The target is the L-shaped tail fiber protein of an unclassified Yonginvirus.

Target sequence: MSILQHSKGATFNYVFDIPDTIGNGFFRKWKATAQIRKANNNLPSGMIAQLQCYWTNESTTKQLVLSHDLTDNWPVGLAEFDVLFESVDGQSMRSSIMPVQIVRGVTQR

Starting nanobody sequence: EVQLVESGGGLVQPGGSLRLSCAASGVISSDDLAGWFRQAPGKGREFVATHAIINGGGRTNYADSVKGRFTISRDNAGNSVYLQMNSLRAEDTAVYYCLFVPLRGLFSPDLKEYWGQGTQVTVSS

Structure prediction before any mutation:
Amino acid sequence: MSILQHSKGATFNYVFDIPDTIGNGFFRKWKATAQIRKANNNLPSGMIAQLQCYWTNESTTKQLVLSHDLTDNWPVGLAEFDVLFESVDGQSMRSSIMPVQIVRGVTQR
Amino acid sequence: EVQLVESGGGLVQPGGSLRLSCAASGVISSDDLAGWFRQAPGKGREFVATHAIINGGGRTNYADSVKGRFTISRDNAGNSVYLQMNSLRAEDTAVYYCLFVPLRGLFSPDLKEYWGQGTQVTVSS
């Protein structure tokens, strides 16, 4: 099993591909939110960032992009993120938890 | 393991109607998605309609090309899903496949998609 790695200081980007059987506009009008946190830490101090969430195509809801531009201050270590999907009529779904190893950068400016 | 058997396909004239049925081999009452995809000759498999049960509530979703003509429905036991196809057109000609997806594992490596073997729908004058 490989774990996603992120070098602090680089732009964070991750694309969730919704399965073709579901990504046919299933999530239209749903709210998608995502956070990256220190592993197993739901306390406020465990919060690393609120991730930007957007669909590459809002009609298909096939590819959800999670991003954050400024990661210079992200802590080195094991982190994790997921996506929470919420509909206006009170339904909710969560993605699987995605682990991320945050590592230092070597090349300096 | 879930097995799906489609029925109700056939030959019909343009403007006609057909009703497809899909019977599951097991009882499923949790969050899930059931539906229909179709494949015309020389094309990839294409979304038609889905009915999802999420937190006890039903949600339907339709391809734009079939909205207003097709209606998906489902019995409360979850054993069968139906597609009522009205105002059929030549471009609706395809093999129609029944689909079932338990949604508890969305994004899990263990996500299972169960497919039927397909039923032929031919719309021809």
């Amino acid at each position: 099993m490989s774990i996603l790695q992120h070098s602090k200081g680089a732009t964070f980007n991750y694309v969730f591909d919704i399965p073709d059987t579901i990504g046919n506009g299933f999530f239209r009008k749903w709210k998608a939110t995502a956070q990256i946190r220190k592993a197993n830490n739901n306390l406020p101090s465990g919060m690393i960032a609120q991730l930007q969430c957007y669909w590459t195509n809002e009609s298909t809801t096939k590819q959800l992009v999670l991003s954050h531009d400024l990661t210079d201050n992200w802590p080195v270590g094991l982190a994790e993120f997921d996506v929470l999907f919420e509909s206006v009529d009170g339904q909710s779904m969560r993605s699987s938890i995605m682990p991320v190893q945050i590592v230092r950068g070597v090349t300096q400016r | 393991e879930v097995q799906l058997v489609e029925s109700g396909g056939g030959l019909v004239q343009p403007g006609g109607s057909l009703r497809l049925s899909c019977a599951a081999s097991g009882v499923i009452s949790s969050d899930d998605l059931a539906g229909w995809f179709r494949q015309a000759p020389g094309k990839g498999r294409e979304f038609v309609a889905t009915h999802a049960i999420i937190n006890g509530g039903g949600r339907t979703n339709y391809a734009d090309s079939v909205k207003g003509r097709f209606t998906i429905s489902r019995d409360n036991a979850g054993n069968s899903v139906y597609l009522q196809m009205n105002s059929l057109r030549a471009e609706d000609t395809a093999v129609y496949y029944c689909l079932f997806v338990p949604l508890r594992g969305l994004f899990s490596p263990d996500l299972k998609e169960y497919w039927g073997q397909g039923t032929q729908v031919t719309v021809s004058s």

All structures and binding outcomes here are computed, and none has been tested experimentally.

## Mutant 1: L33P+I54F

Binder Leu33 in CDR1 rests on target Phe26, while Ile54 in CDR2 sits against target Phe26, Trp30, Gln91 and Met93. With L33P+I54F, the predicted complex is far looser than with the starting design, which remains the running best. No reliable binding pose emerges, so contacts cannot show which edit is responsible.

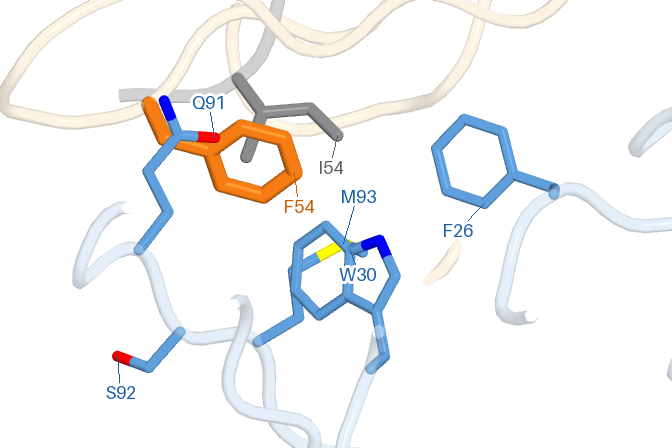
I54F beside target Phe26, Trp30, Gln91 and Met93, with the old side chain gray, the new one orange and target residues blue. These views use one predicted model apiece and draw its polar contacts as dashes; the text counts only contacts that most of the models share.

## Mutant 2: N55Q+G57R

In CDR2, Asn55 hydrogen-bonds to the backbone of target Ser92, and the Gly57 backbone bonds to target Gln91. When you put N55Q+G57R into the binder, predicted affinity roughly holds. Both bonds survive, and Arg57 also leans on Gln91 and bonds to the backbone of target Asp89. The extra contacts bring no clear benefit, and neither edit is kept.

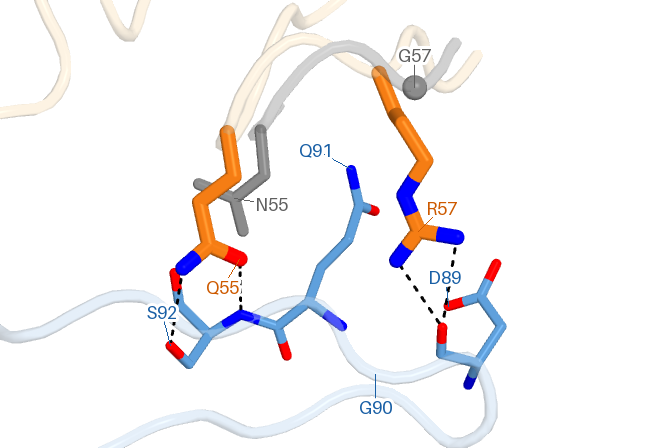
N55Q+G57R alongside target Asp89, Gly90, Gln91 and Ser92.

## Mutant 3: I54V+E113N

Binder Ile54 reaches the rings of target Phe26 and Trp30, and Glu113 in CDR3 touches and hydrogen-bonds to target Thr21. In silico, the I54V+E113N mutant's affinity declines relative to the running best. Asn113 preserves the Thr21 contacts, but the shorter Val54 loses both rings and a backbone bond to target Gln91. Poorer cover of this aromatic patch is a plausible cause, though the lost charge at 113 may also matter.

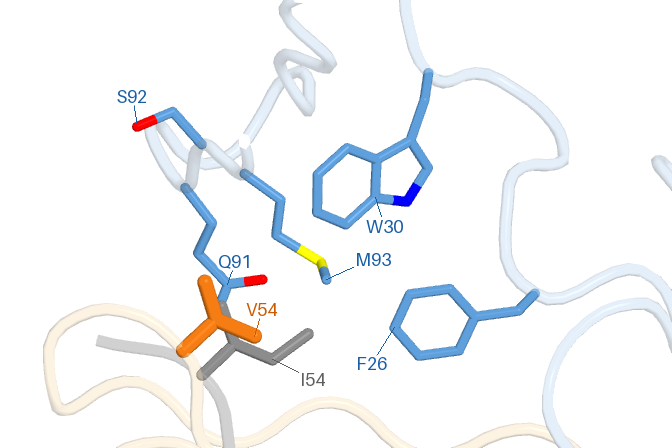
I54V with target Phe26, Trp30, Gln91 and Met93.

## Mutant 4: G57R+F107L

Binder Gly57 bonds through its backbone to target Gln91, and Phe107 in CDR3 lies against target Phe16, Ile18, Phe85 and Ser95. G57R+F107L improves predicted affinity, and both edits enter the running best.

Arg57 again reaches the backbone of target Asp89. Leu107 settles among target Phe16, Phe27, Phe85 and Met93, and its backbone pairs with target Arg94 and Ser96. Binder Gly105 also pairs with Arg94, while Leu106 and Ser108 give up contacts. The smaller leucine may let the loop lie along the target strand, but neither edit is tested alone.

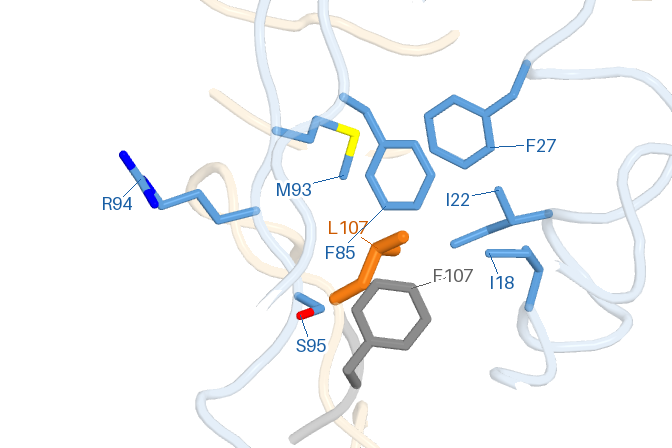
F107L among target Ile18, Phe27, Phe85, Met93 and Arg94.

## Mutant 5: I54F+N55Q

Binder Ile54 covers target Phe26, Trp30, Gln91 and Met93, and neighboring Asn55 bonds to the backbone of target Ser92. With I54F+N55Q, the binder is predicted to underperform the running best by a wide margin. It has no dependable placement on the target. Enlarging adjacent side chains might crowd this version of CDR2, but there are no contacts to confirm that.

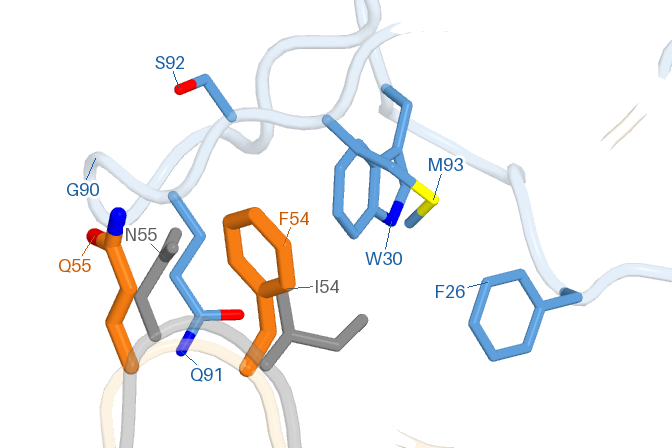
I54F+N55Q near target Phe26, Trp30 and Gly90 through Met93.

## Mutant 6: L33P+I54F

This pair returns on a binder carrying G57R+F107L, where Leu33 and Ile54 both still touch target Phe26. The thing to know about L33P+I54F here is that it weakens the modeled interaction. Phe54 keeps the contacts of isoleucine, whereas Pro33 trades Phe26 for target Ile22, and binder Asn55 loses its bond to target Ser92. Proline restricts the backbone and may shift how the loops sit.

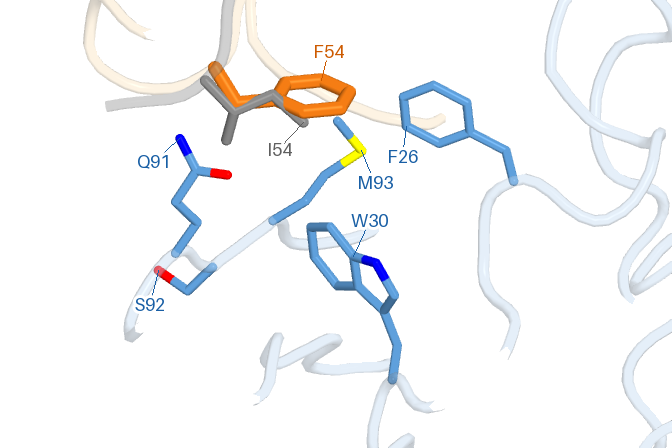
I54F next to target Phe26, Trp30, Gln91 and Met93.

## Mutant 7: L103E+L106D

In CDR3, Leu103 rests on target Met93, and Leu106 only grazes the target stretch from Met93 to Ser96. The complex bearing L103E+L106D is expected to be much looser than with the running best. Modeling finds no convincing arrangement. Carboxylates are costly to remove from water, which probably makes them a poor match for this largely nonpolar area.

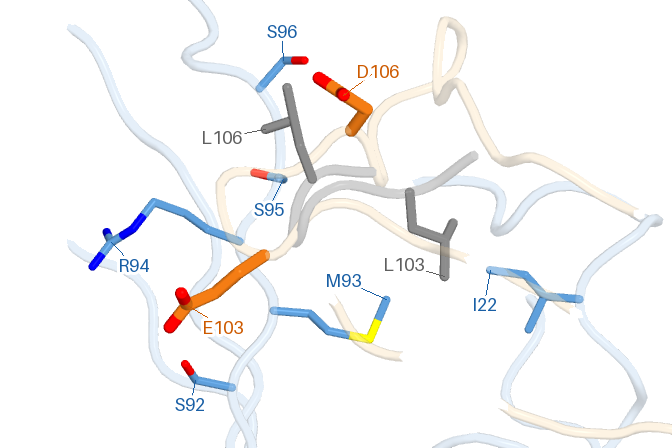
L103E+L106D with target Ile22 and Ser92 through Ser96.

## Mutant 8: L107H+P109V

Binder Leu107 sits among target Phe16, Phe27, Phe85 and Met93, and Pro109 brushes target Ser96. When you introduce L107H+P109V, computed affinity falls. His107 retains only Phe16 and loses the backbone pairing, while Val109 makes no lasting contact. Binder Leu106 takes over Phe27, Phe85 and Met93, suggesting that this patch prefers a hydrocarbon side chain to the more polar histidine.

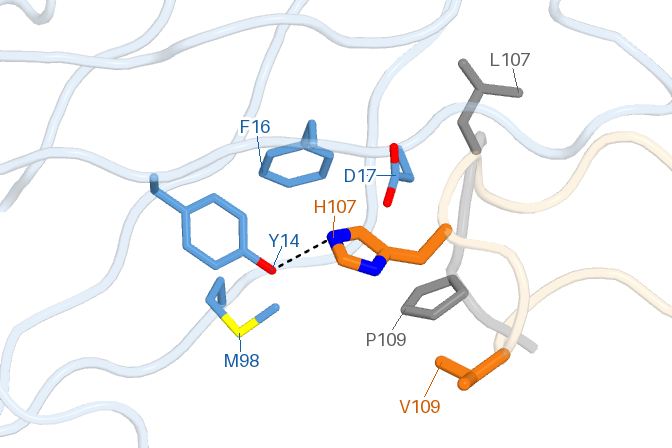
L107H+P109V near target Tyr14, Phe16, Asp17 and Met98, with the old binder laid onto the new pose.

## Mutant 9: L103E+L107Q

Binder Leu103 and Leu107 share target Met93, and Leu107 also meets the target's cluster of phenylalanines. In silico, the L103E+L107Q mutant's affinity drops far below that of the running best. No trustworthy pose is found. Putting charged and polar groups in place of the leucines probably sacrifices hydrophobic burial.

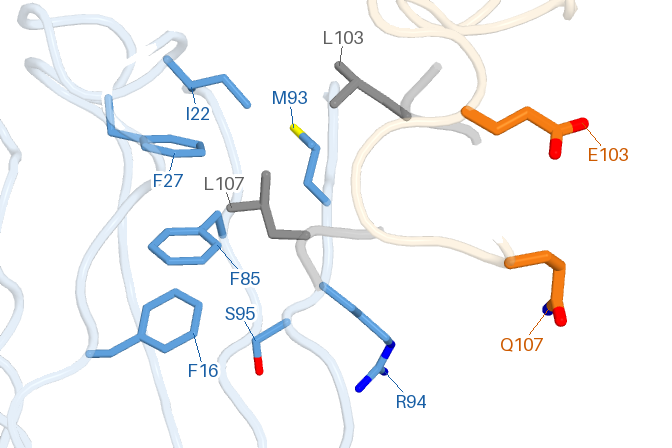
L103E+L107Q laid onto the earlier design's pose, near target Phe16, Phe27, Phe85 and Met93.

## Mutant 10: I54L+G105A

Binder Ile54 spans target Phe26, Trp30, Gln91 and Met93, and Gly105 pairs backbone to backbone with target Arg94. I54L+G105A weakens predicted affinity. Leu54 no longer reaches Met93, and Ala105 loses the pairing and merely skims target Ser96. Either the altered branching at 54 or the loss of glycine's flexibility could outweigh the new nonpolar contacts made by binder Leu103 and Leu106.

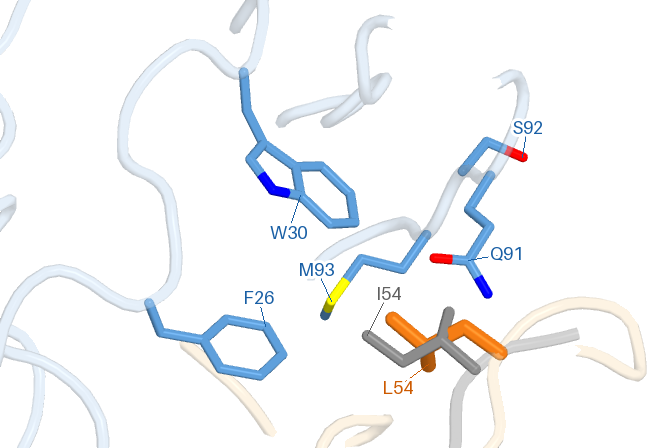
I54L beside target Phe26, Trp30, Gln91 and Met93.

## Mutant 11: L99R+G105S

Binder Leu99 lies against target Thr21, and Gly105 bonds to the backbone of target Arg94. With L99R+G105S, the modeled binder greatly underperforms the running best. Arg99 swaps packing for a hydrogen bond to Thr21. Ser105 has no stable contact, and binder Leu107 loses target Phe27, Met93 and Arg94. As with alanine, a side chain at 105 may disturb the loop, although the bulky charge at 99 could contribute.

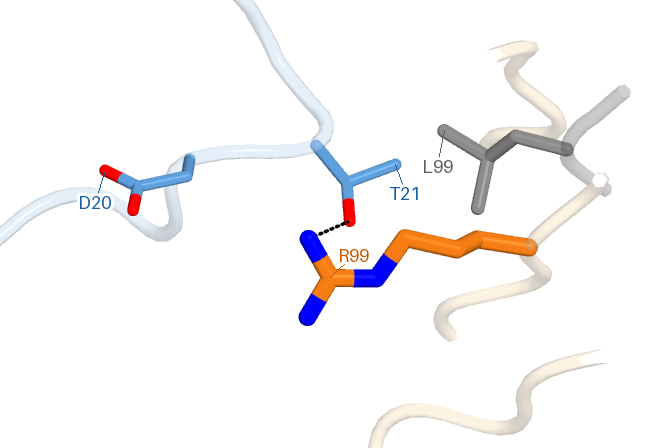
L99R next to target Asp20 and Thr21.

## Mutant 12: R59M+L99M

Arg59 in CDR2 lies on target Trp30, hydrogen-bonds to target Ser87 and Gln91, and forms a salt bridge with target Asp89. Binder Leu99 touches target Thr21. The main point about R59M+L99M is that it sharply weakens the predicted interaction. The binder's position becomes uncertain. Methionine cannot reproduce arginine's polar bonds, a likely cost that cannot be separated from the edit at 99.

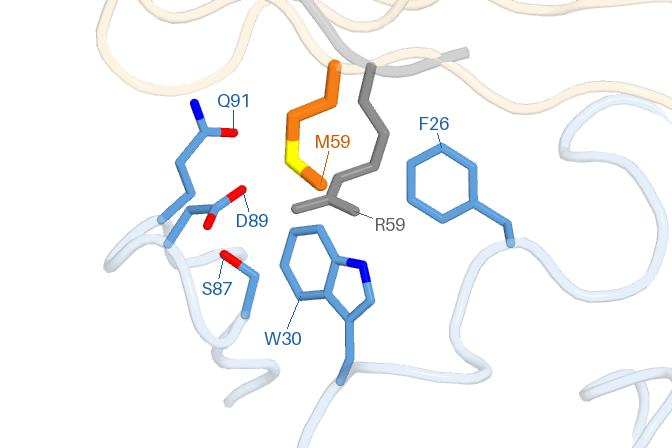
R59M among target Phe26, Trp30, Ser87, Asp89 and Gln91.

## Mutant 13: L106V+L107Y

Binder Leu106 lightly touches target Met93 through Ser96, while Leu107 engages target Phe16, Phe27, Phe85 and Met93. The complex with L106V+L107Y is predicted to be looser than with the running best. Val106 rests on Ser96. Tyr107 keeps the backbone pairing but exchanges Phe16 and Phe27 for target Ile18, Pro19 and Ile22. Its larger ring and hydroxyl may fit the cluster less well than leucine.

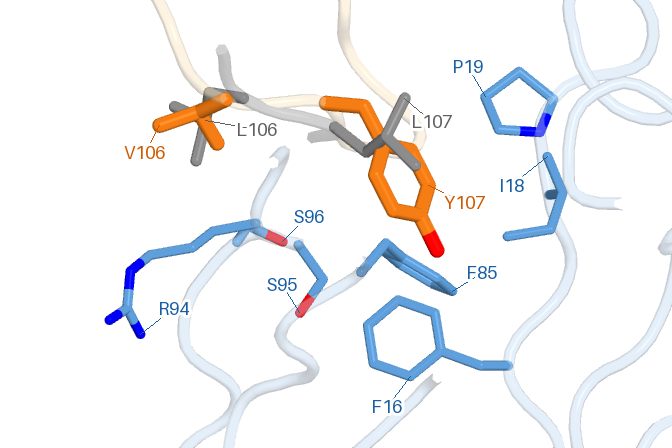
L106V+L107Y with target Phe16, Ile18, Pro19, Phe85 and Ser96.

## Mutant 14: R57S+G105Q

Binder Arg57 contacts target Asp89 and Gln91, and Gly105 pairs with target Arg94. When you put in R57S+G105Q, predicted affinity falls steeply. Ser57 keeps only its backbone bond to Gln91, and Gln105 just brushes target Ser96. Binder Leu107 loses target Phe27, Met93 and Arg94, as in mutant 11. The recurrence suggests that the loop's shape depends on glycine, though shortening residue 57 may add to the loss.

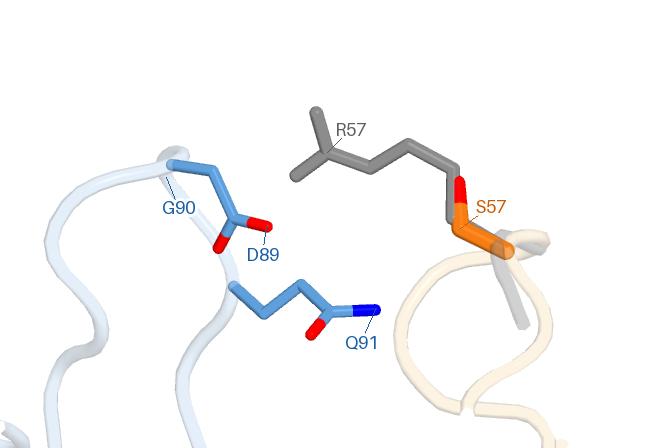
R57S beside target Asp89, Gly90 and Gln91.

## Mutant 15: I54F+G58A

Binder Ile54 covers target Phe26, Trp30, Gln91 and Met93, while Gly58 has no consistent target contact. In silico, the I54F+G58A mutant's affinity improves over the running best, and both edits are carried forward.

Phe54 keeps the same partners, and Ala58 grazes Gln91. Binder Arg59 leaves target Asp89 and Gln91 to bond with the backbone of target Phe26 and Arg28, and binder Asn61 gains a bond to target Asn24. Since I54F fares poorly with L33P or N55Q, context appears to matter. Ala58 may steady a CDR2 shape that accommodates the ring.

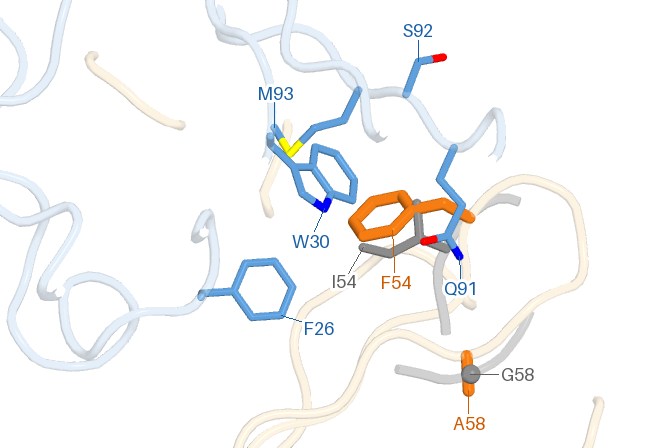
I54F+G58A near target Phe26, Trp30, Gln91 and Met93.

## Mutant 16: L107Q+P109I

In the new running best, Leu107 has shifted to lie against target Phe16, Val83, Ser95 and Met98, and Pro109 skims target Ser2. L107Q+P109I greatly weakens computed affinity. As in the earlier mutant containing L107Q, no credible pose results. A polar amide probably suits this mostly hydrophobic site poorly, and removing proline may also loosen the loop.

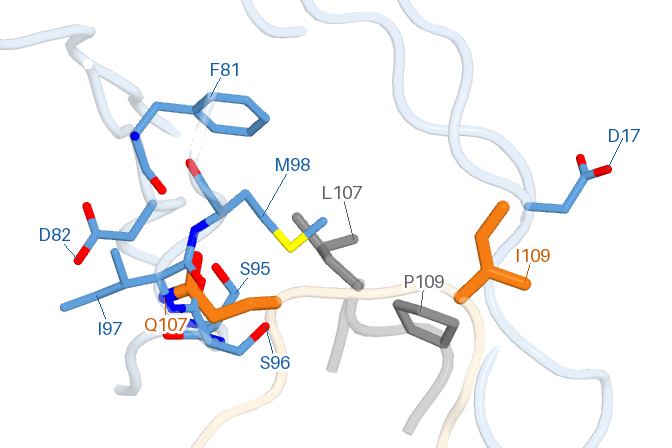
L107Q+P109I laid onto the earlier design's pose, near target Phe81 and Ser95 through Met98.

## Mutant 17: R59I+G105T

Binder Arg59 now lies on target Phe26 and Trp30 and bonds to the target backbone at Phe26 and Arg28. Binder Gly105 only grazes target Ser96. With R59I+G105T, the binder is expected to fall far short of the running best. Its placement is unresolved. Isoleucine cannot supply arginine's hydrogen bonds, and branched threonine may strain the loop, so either could be responsible.

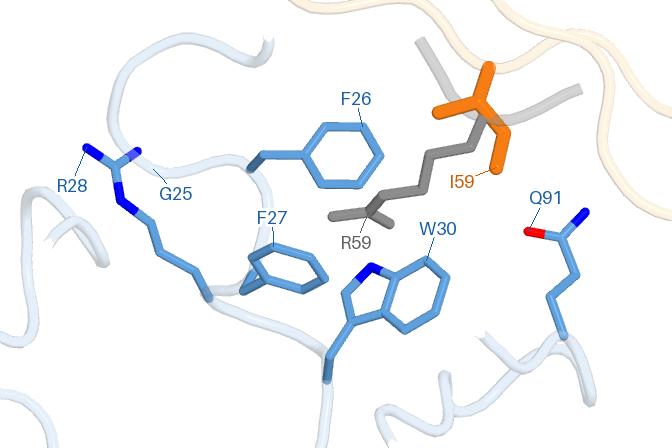
R59I with target Phe26, Arg28, Trp30 and Gln91.

## Mutant 18: L33P+F54S

Binder Leu33 and Phe54 both touch target Phe26, and Phe54 also covers target Trp30, Gln91 and Met93. The thing to know about L33P+F54S is that it severely weakens the modeled interaction. No well-defined complex emerges. Serine is probably too small and polar for the aromatic patch, although every mutant containing L33P also loses ground.

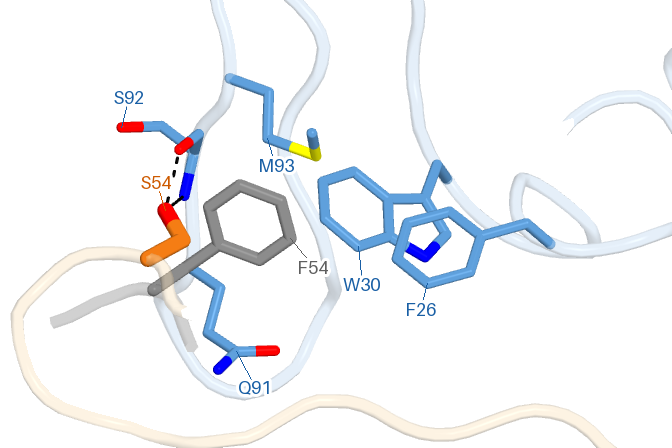
F54S beside target Phe26, Trp30, Gln91 and Met93.

## Mutant 19: N55Q+L99V

Binder Asn55 now bonds to the backbone of target Gly90, and Leu99 rests on target Thr21. The complex bearing N55Q+L99V is predicted to be tighter than with the running best, and both edits are kept.

Gln55 lies against target Gln91 and bonds to both the backbone and side chain of target Ser92. Val99 stays on Thr21, joined by binder Val101, while binder Leu33 gains target Ile22 and binder Phe37 gains target Asp20. Glutamine's reach and valine's smaller size may each allow a closer fit. Phe54 and Gln55, unfavorable together in mutant 5, now coexist, perhaps helped by Ala58 or Val99.

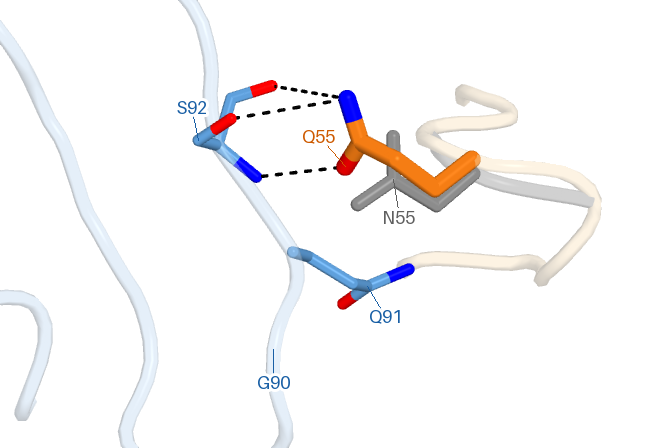
N55Q alongside target Gly90, Gln91 and Ser92.

## The best design

Mutant 19 is the overall best. It carries I54F+N55Q+G57R+G58A+L99V+F107L and is predicted to bind far better than the starting design, with a confidently modeled interface.

Final sequence: EVQLVESGGGLVQPGGSLRLSCAASGVISSDDLAGWFRQAPGKGREFVATHAIFQGRARTNYADSVKGRFTISRDNAGNSVYLQMNSLRAEDTAVYYCVFVPLRGLLSPDLKEYWGQGTQVTVSS

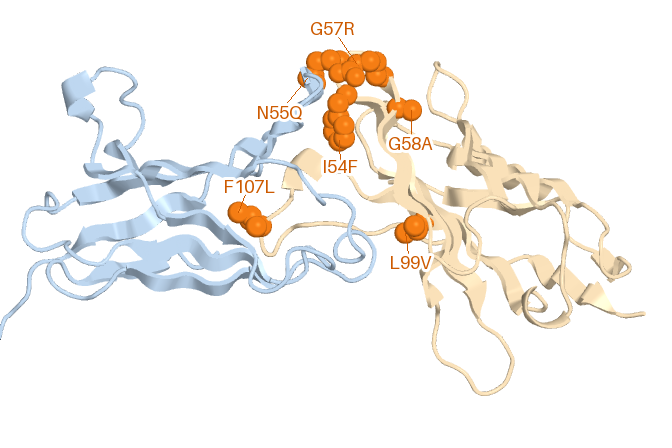
The whole final complex, with the target pale blue, the binder pale orange and side chains that differ from the start as orange spheres.

## What this target wants

The predictions favor hydrophobic cover from CDR3, with leucines at 103, 106 and 107. In the final model, Leu103 meets target Ile22 and Met93, Leu106 occupies the patch around target Phe27 and Phe85, and Leu107 reaches target Phe16, Val83 and Met98. The loop's backbone bonds to target Ser96, and glycine appears preferred at binder position 105. Around target Thr21, the models favor compact nonpolar Val99 and Val101 alongside binder Phe37, Glu113 and Trp115.

In CDR2, they favor a large hydrophobic residue over target Phe26 and Trp30, best seen as Phe54 accompanied by Ala58. Long polar side chains surround it: Gln55 bonds to target Ser92, Arg57 forms a salt bridge with target Asp89, and Arg59 bonds to the target backbone at Phe26 and Arg28.

The predictions disfavor polar or charged replacements for those CDR3 leucines, tyrosine at 107, side chains at 105, proline at 33, small residues at 54 and the loss of Arg59. Every mutant carries paired edits, so these preferences are inferences, and an edit that fares poorly in one combination can belong to a better design in another.